Target, a bacterial acyl-CoA thioesterase: MEGKKPGESSVESRYLLMPHQANPYGTAFGGVIMAWIDMIASMAAQRHSGKEVVTASIDSLIFKEPIYVGDHVVLKASVNYAGRTSMEVGVRVIREDPYKHEQVTATTSHLTFVALDENKRPTAVAAVLPETADEKRRYENAKLRVQARKEMLRKIK

Starting nanobody: QVQLVESGGGSVQAGGSLRLSCVASGDTSKLDYAGWFRQAPGKEREGVAALRIKYGAAYYADSVKGRFTVSLDNAKNTVYLQMNSLKPEDTALYYCAARVPPSSDNRYGPGTAYWGQGTQVTVSA

A model of the two together, with the target as the first chain:
Amino acid sequence: MEGKKPGESSVESRYLLMPHQANPYGTAFGGVIMAWIDMIASMAAQRHSGKEVVTASIDSLIFKEPIYVGDHVVLKASVNYAGRTSMEVGVRVIREDPYKHEQVTATTSHLTFVALDENKRPTAVAAVLPETADEKRRYENAKLRVQARKEMLRKIK
Amino acid sequence: QVQLVESGGGSVQAGGSLRLSCVASGDTSKLDYAGWFRQAPGKEREGVAALRIKYGAAYYADSVKGRFTVSLDNAKNTVYLQMNSLKPEDTALYYCAARVPPSSDNRYGPGTAYWGQGTQVTVSA
Repeated sequence: MEGKKPGESSVESRYLLMPHQANPYGTAFGGVIMAWIDMIASMAAQRHSGKEVVTASIDSLIFKEPIYVGDHVVLKASVNYAGRTSMEVGVRVIREDPYKHEQVTATTSHLTFVALDENKRPTAVAAVLPETADEKRRYENAKLRVQARKEMLRKIK
Repeated sequence: QVQLVESGGGSVQAGGSLRLSCVASGDTSKLDYAGWFRQAPGKEREGVAALRIKYGAAYYADSVKGRFTVSLDNAKNTVYLQMNSLKPEDTALYYCAARVPPSSDNRYGPGTAYWGQGTQVTVSA
């Protein structure tokens, strides 16, 4: 199976935060943002694997910036690293004020997906072949996260 | 400090109209958003309409789009919610809300939200 570049899985989505998607304090419900993150990440994993995928895990999420009604919420995702059947997807969430043309990263997230065959069993995926310095950094950081997750699961048992 | 007072609630039959008012007083110059939330019996409070004050941009929940209009009268410091083609499912306690954004010194914070005490809207079939 030939490897794939991170750019081949890249996906971008843009949303307008609507009044019904905000908590009583006027900021985005975290659950709305998490649902958007899971959806765009699954699309990146599907593009990389060409297969049905399932979410295996979502790393903890820390919002550095609030997101307000009327903001544009831009999500960018790509597969950083692939194991045999699994993929780590990175998602960056950007808050944009369309009137001031100001952008700030609101959060980043990392998710693990597993590719499935027709019988719903884990199946092999292409390796990720990073090219740019940023892609190589994301790849190496993802390997560290994968190892850390495996060690945590062993210890929690 | 900002104070918000709603008025204009009442009872109306389905298909009717009501106009809610929200008068803001106090230090209103830094408000950047105003809007309306509602809470029906047994449900959580939900946003229905919002206005970005400096740009005049209005946003609506899908359930009310095309029927409700939010607007601002700067001279009166008043935000309005015009509710047309009312349905029984619009029955709720309606709250006005407004926000001061975070200062440059604390730009990562949520800012400050102010709320009115609510005005009841009842729509009978």

The site is mostly loops. The target offers an acidic pair (Asp71 and Asp97) near Tyr99, a largely nonpolar patch around Pro19 and Val69, a Pro24–Tyr25 loop, and a charged stretch at Lys64 and Glu65. At the start, binder Arg52 forms salt bridges with the acidic pair, while binder Tyr55 and Ala57 lean on target Tyr99. Binder Tyr33 and Tyr59 cover the nonpolar patch, framework Phe37 and Trp115 meet target Pro24, and CDR3 reaches the charged stretch.

Every structure and outcome here is computed, and none comes from a measurement. Numbering runs sequentially along each chain, with no antibody scheme. From here on, residues belong to the binder unless marked as the target's.

Tyr55Pro in CDR2, with Pro102Met and Gly109Asn in CDR3, yields a binder predicted to be tighter. Pro55 keeps the contact with target Tyr99 but gives up target Lys100, and both CDR3 positions lose their faint contacts around target Tyr68. Elsewhere, Ala50 meets target Pro19, and Arg107 trades its salt bridge to target Glu65 for packing against target Lys64. These shifts don't clearly explain the gain, and all three substitutions carry forward as the current lead.

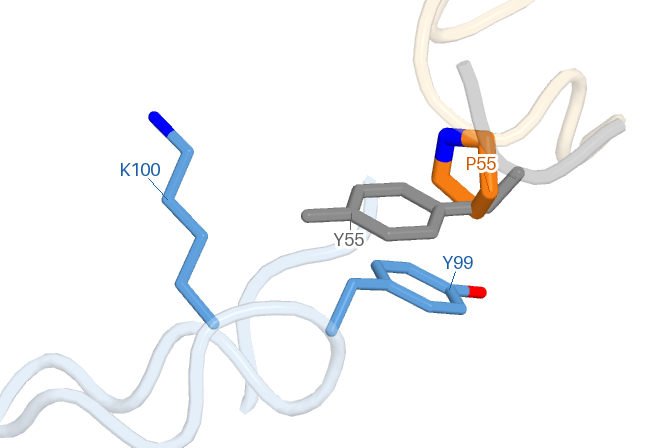
Tyr55Pro beside target Tyr99 and Lys100, with the old side chain gray, the new one orange and target residues blue. Throughout, dashed lines are the polar contacts of just the one model drawn; the text goes by what most predictions agree on, which may be fewer bonds.

For Ala57Arg, Val100Glu and Tyr108Asp together, the predicted effect is strongly unfavorable. In the current lead, Ala57 rests on target Tyr99, Tyr108 grazes target Phe63 and Val100 has no steady partner. The new design cannot be placed reliably on the target. Two added acids might disturb CDR3, but no single substitution can be blamed.

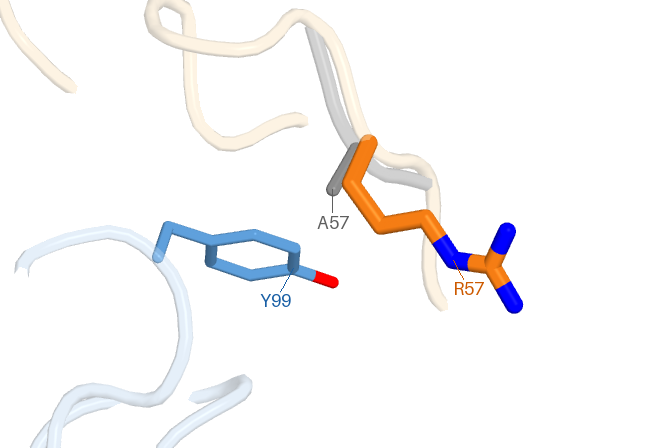
Ala57Arg beside target Tyr99.

Following Pro55Arg and Ala113Leu, the modelled complex shows improved binding. Where proline only touches target Tyr99, Arg55 also forms salt bridges to target Asp71 and Asp97 and a hydrogen bond to the backbone of target Gly70. A long, positive side chain plausibly suits this acidic spot. In CDR3, Leu113 extends alanine's contact with target Tyr25 to target Pro24, and Tyr33 picks up target Tyr25 too. Arg52 lets go of target Asp97, while Ala57's packing and Tyr59's hydrogen bond with target Tyr99 fade. This design becomes the current lead.

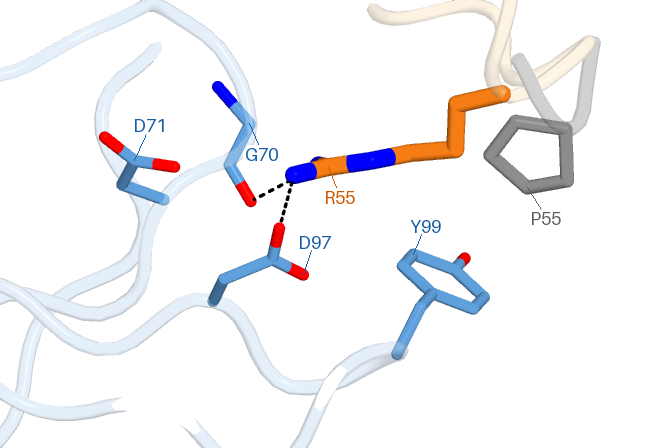
Pro55Arg with target Gly70, Asp71, Asp97 and Tyr99.

With Arg55Thr, the binder is expected to bind far less readily. Short, neutral threonine keeps none of arginine's contacts. Arg52 recovers its salt bridge to target Asp97, which apparently cannot compensate. As a lone substitution, this is direct evidence that Arg55 matters.

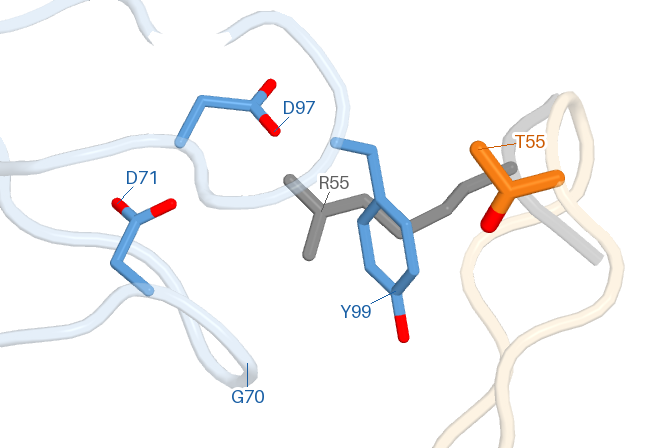
Arg55Thr with target Gly70, Asp71, Asp97 and Tyr99.

Arg55Tyr plus Leu113Ala is predicted to reduce affinity. Both restore starting residues. Tyr55 lies against target Tyr99 and Lys100 without the salt bridges or backbone hydrogen bond, and Ala113 loses target Pro24. The drop is smaller than with threonine, perhaps because the ring still offers some packing.

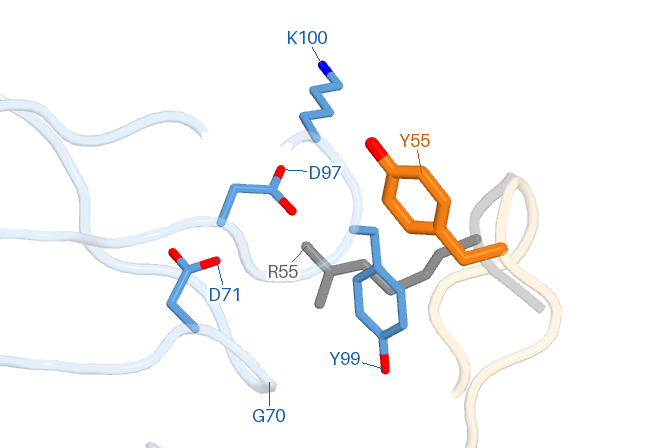
Arg55Tyr with target Gly70, Asp71, Asp97, Tyr99 and Lys100.

Applying Arg55Tyr, Ala57Pro and Tyr59Trp gives a much looser binder in the prediction. No dependable pose emerges, so any explanation is inference. Besides removing Arg55's salt bridges, the design may strain CDR2 with a proline and crowd the spot where Tyr59 fits against target Leu16, Pro19, Val69 and Gly70.

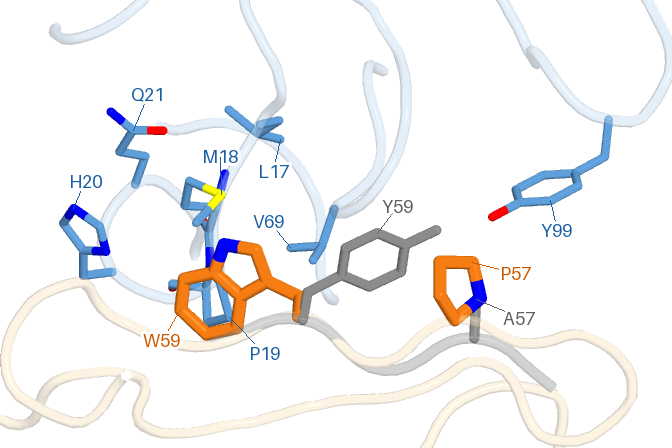
Tyr59Trp and Ala57Pro laid onto the earlier design's pose, near target Pro19, His20, Val69 and Tyr99.

The computed effect of Arg52Gln with Leu113Ile is strongly unfavorable. Arg52 normally pairs with target Asp71 and hydrogen-bonds to the backbone of target Val69, while Leu113 covers target Pro24 and Tyr25. The new complex is too uncertain to read, so the lost charge, isoleucine's different branching or both could be responsible.

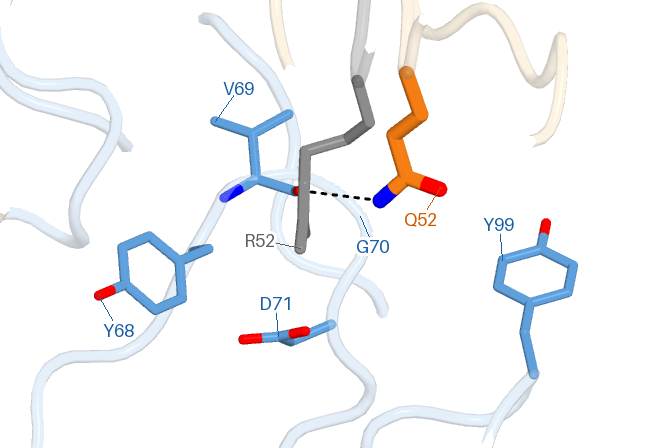
Arg52Gln with target Tyr68, Val69, Gly70, Asp71 and Tyr99.

After Gly111Arg and Leu113Phe, predicted binding is badly impaired. Gly111 only brushes target Tyr25 in the current lead, and Leu113 sits against the same loop. The new design finds no convincing pose, possibly because there is too little room for two larger side chains or because CDR3 needs glycine's flexibility.

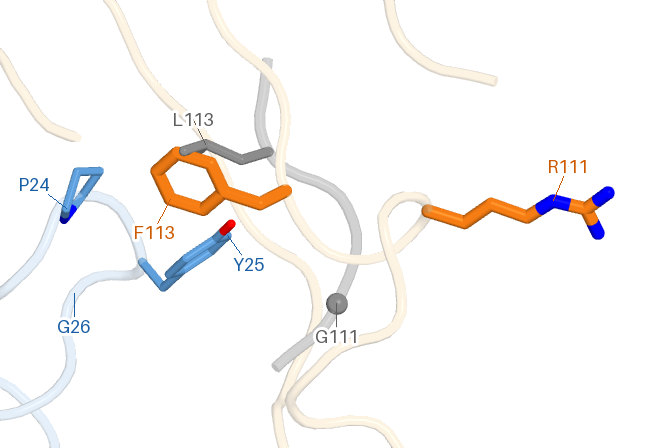
Leu113Phe and Gly111Arg with target Pro24, Tyr25 and Gly26.

Carrying Ala57Arg, Arg107Lys and Leu113Ala, the binder is expected to bind about as before. Arg57 settles against target Tyr99, which alanine hardly reaches. Lys107 exchanges a hydrogen bond to the backbone of target Lys64 for a salt bridge with target Glu65, and Ala113 still touches target Pro24 and Tyr25. Gains and losses may be cancelling, and the current lead stays.

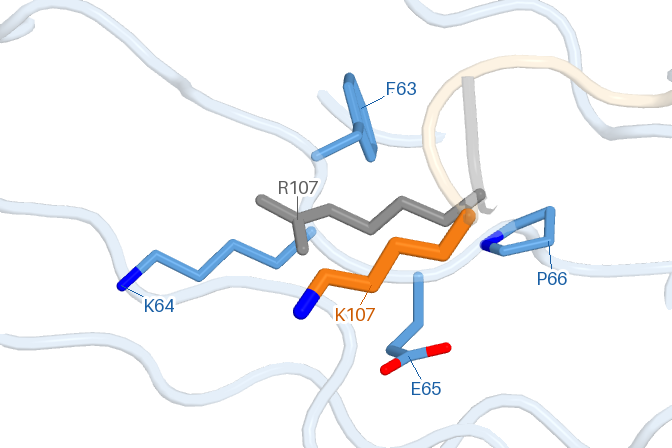
Arg107Lys with target Phe63, Lys64, Glu65 and Pro66.

Ala57Arg alone is predicted to enhance affinity. Alanine's glancing contact with target Tyr99 becomes packing plus a hydrogen bond, as suits a long side chain with a polar tip. This suggests that Arg107Lys, Leu113Ala or both offset the benefit in the previous design. Arg57 joins the current lead.

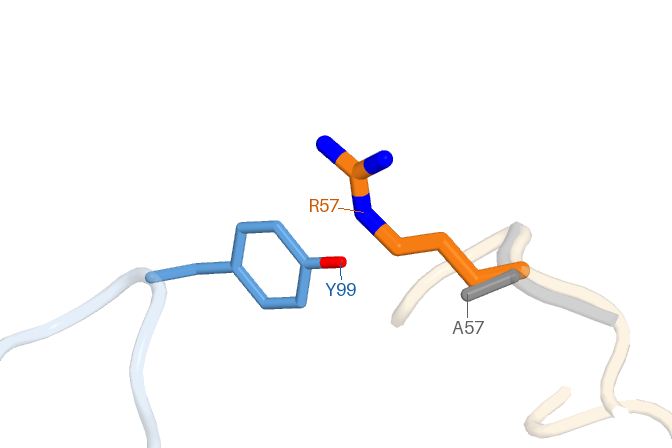
Ala57Arg beside target Tyr99.

Leu113Phe, applied to this binder, yields a far looser predicted complex. The ring contacts target Tyr25 and Gly26 but leaves target Pro24, and Tyr33 in CDR1 loses its hold on target Tyr25, Gly26 and Val69. The extra bulk seems to disrupt neighboring packing, so a bigger hydrophobic residue can cost more than it adds.

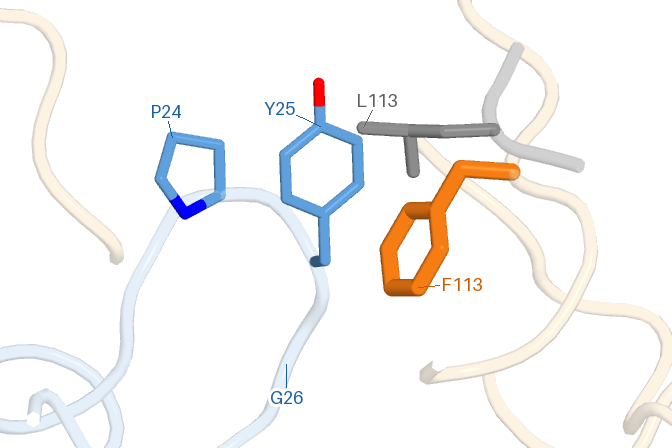
Leu113Phe with target Pro24, Tyr25 and Gly26.

For Arg52Ile, Arg57Ala and Pro110Met, the modelled effect on binding is very unfavorable. The design removes Arg52's polar links to target Val69 and Asp71, Arg57's hydrogen bond to target Tyr99, and the proline lying against target Tyr25. Without a trustworthy pose, there are no new contacts to weigh against these losses.

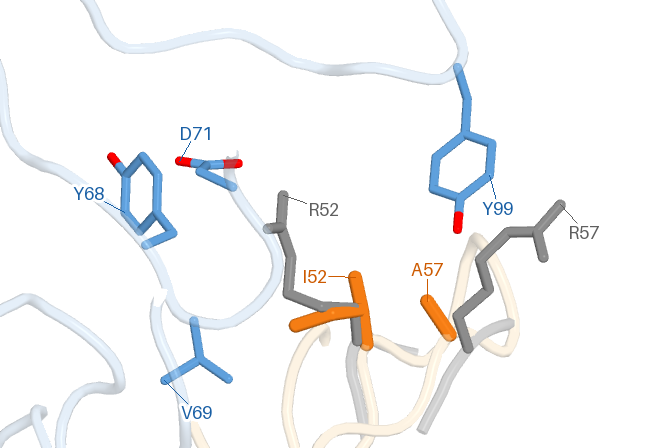
Arg52Ile and Arg57Ala laid onto the earlier design's pose, with target Tyr68, Val69, Asp71 and Tyr99.

Following Arg55Gln, Arg57Tyr and Arg107Lys, computed binding falls sharply. Gln55 makes no lasting contact. Tyr57 and Lys107 still touch target Tyr99 and Lys64 respectively, but without the arginines' hydrogen bonds. Given the threonine result, losing the charge at 55 probably contributes, though this design doesn't isolate it.

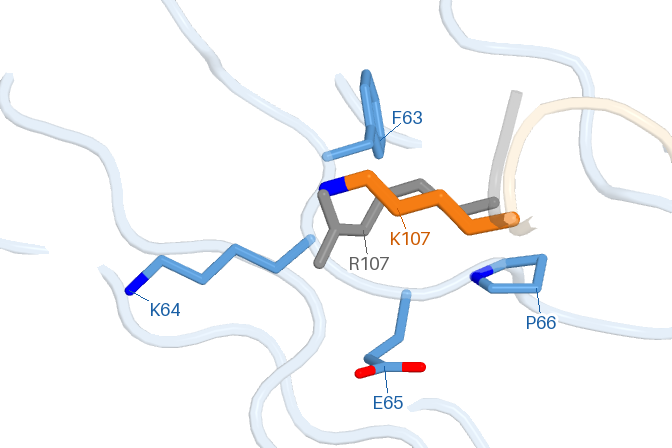
Arg107Lys with target Phe63, Lys64, Glu65 and Pro66.

With Tyr59Ile and Pro110Ile, the binder is predicted to bind much less readily. In the current lead, Tyr59 spreads over target Pro19, Val69 and Gly70, and Pro110 meets target Tyr25. Isoleucine may supply neither the broad ring face nor the loop rigidity, but the binding mode is too uncertain to tell.

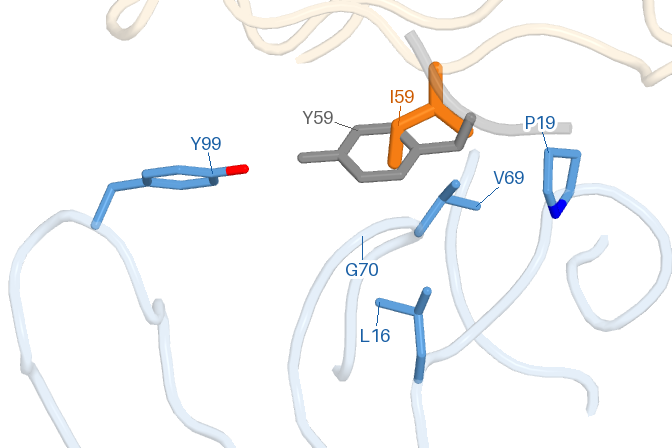
Tyr59Ile with target Leu16, Pro19, Val69, Gly70 and Tyr99.

Tyr33Trp plus Tyr59Val comes out as strongly affinity-reducing in the model. Both tyrosines contact target Val69, and Tyr33 also spans target Tyr25 and Gly26. Enlarging one while shrinking the other may spoil that shared fit, although there is no reliable pose to confirm it.

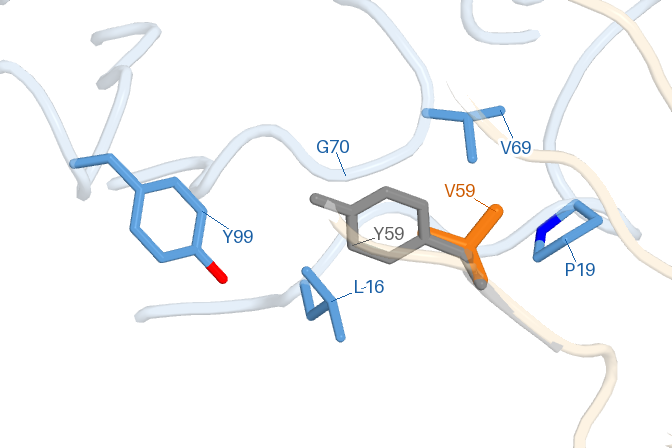
Tyr59Val laid onto the earlier design's pose, with target Leu16, Pro19, Val69, Gly70 and Tyr99.

Arg52Ile by itself gives a binder predicted to be far looser. Isoleucine merely skims target Val69, losing the backbone hydrogen bond there and the salt bridge to target Asp71. Arg55 also loses its hydrogen bond to target Gly70, and Tyr33 comes off target Tyr25 and Val69. Arg52 therefore appears to help position its neighbors as well as making its own contacts.

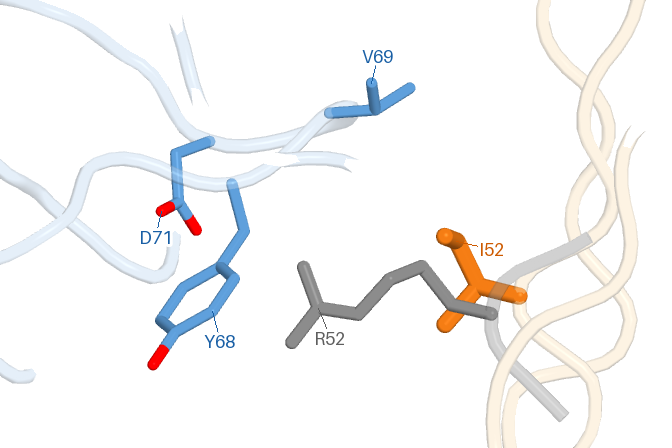
Arg52Ile with target Tyr68, Val69 and Asp71.

The predicted effect of Arg57Gly, Pro110Phe and Gly111Ala is strongly unfavorable. Gly57 loses target Tyr99, Phe110 loses target Tyr25, and Ala111 remains as marginal a contact as glycine. Tyr33's packing against target Tyr25 and Arg107's hydrogen bond to target Lys64 also disappear, so the cost may be spread over several loops.

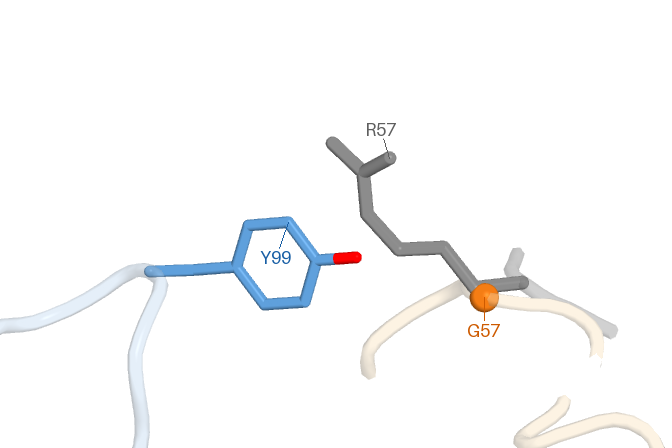
Arg57Gly beside target Tyr99.

The best design overall is the current lead, which differs from the start by Tyr55Arg, Ala57Arg, Pro102Met, Gly109Asn and Ala113Leu. Its predicted binding is far better than the starting nanobody's, and its interface is modelled with confidence.

Final sequence: QVQLVESGGGSVQAGGSLRLSCVASGDTSKLDYAGWFRQAPGKEREGVAALRIKRGRAYYADSVKGRFTVSLDNAKNTVYLQMNSLKPEDTALYYCAARVPMSSDNRYNPGTLYWGQGTQVTVSA

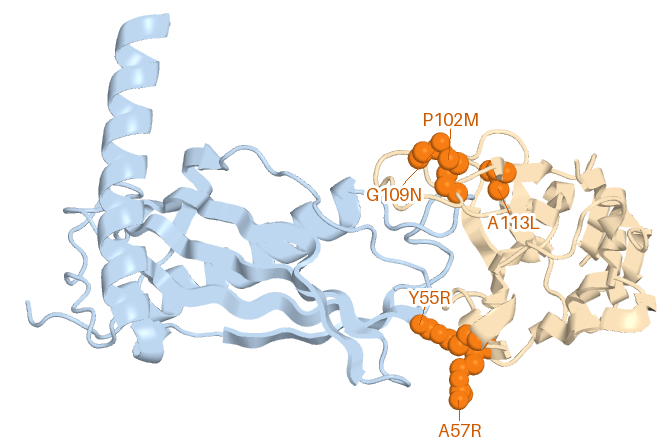
The whole final complex, with the target pale blue, the binder pale orange and side chains that differ from the start as orange spheres.

Against this target, the predictions favor a cluster of arginines in CDR2. Arg52 engages target Asp71 and the Val69 backbone, Arg55 engages both target aspartates and the Gly70 backbone, and Arg57 holds target Tyr99. Each is supported by a single-substitution comparison.

They also favor closely fitted packing, with leucine at 113 against target Pro24 and Tyr25, alongside Phe37 and Trp115 on target Pro24. Tyr33 and Tyr59 around target Val69, Pro110 on target Tyr25 and Arg107 at target Lys64 look worth keeping, although they are only ever changed in combination. Met102 and Asn109 have no demonstrated role of their own.

The clearest things to avoid, by these predictions, are neutral replacements for Arg52 or Arg55 and phenylalanine at 113. Shrinking position 57 back to alanine gives up a predicted gain. Adding acids to CDR3 or replacing Tyr59, Pro110 or Gly111 also deserves caution, on less direct evidence.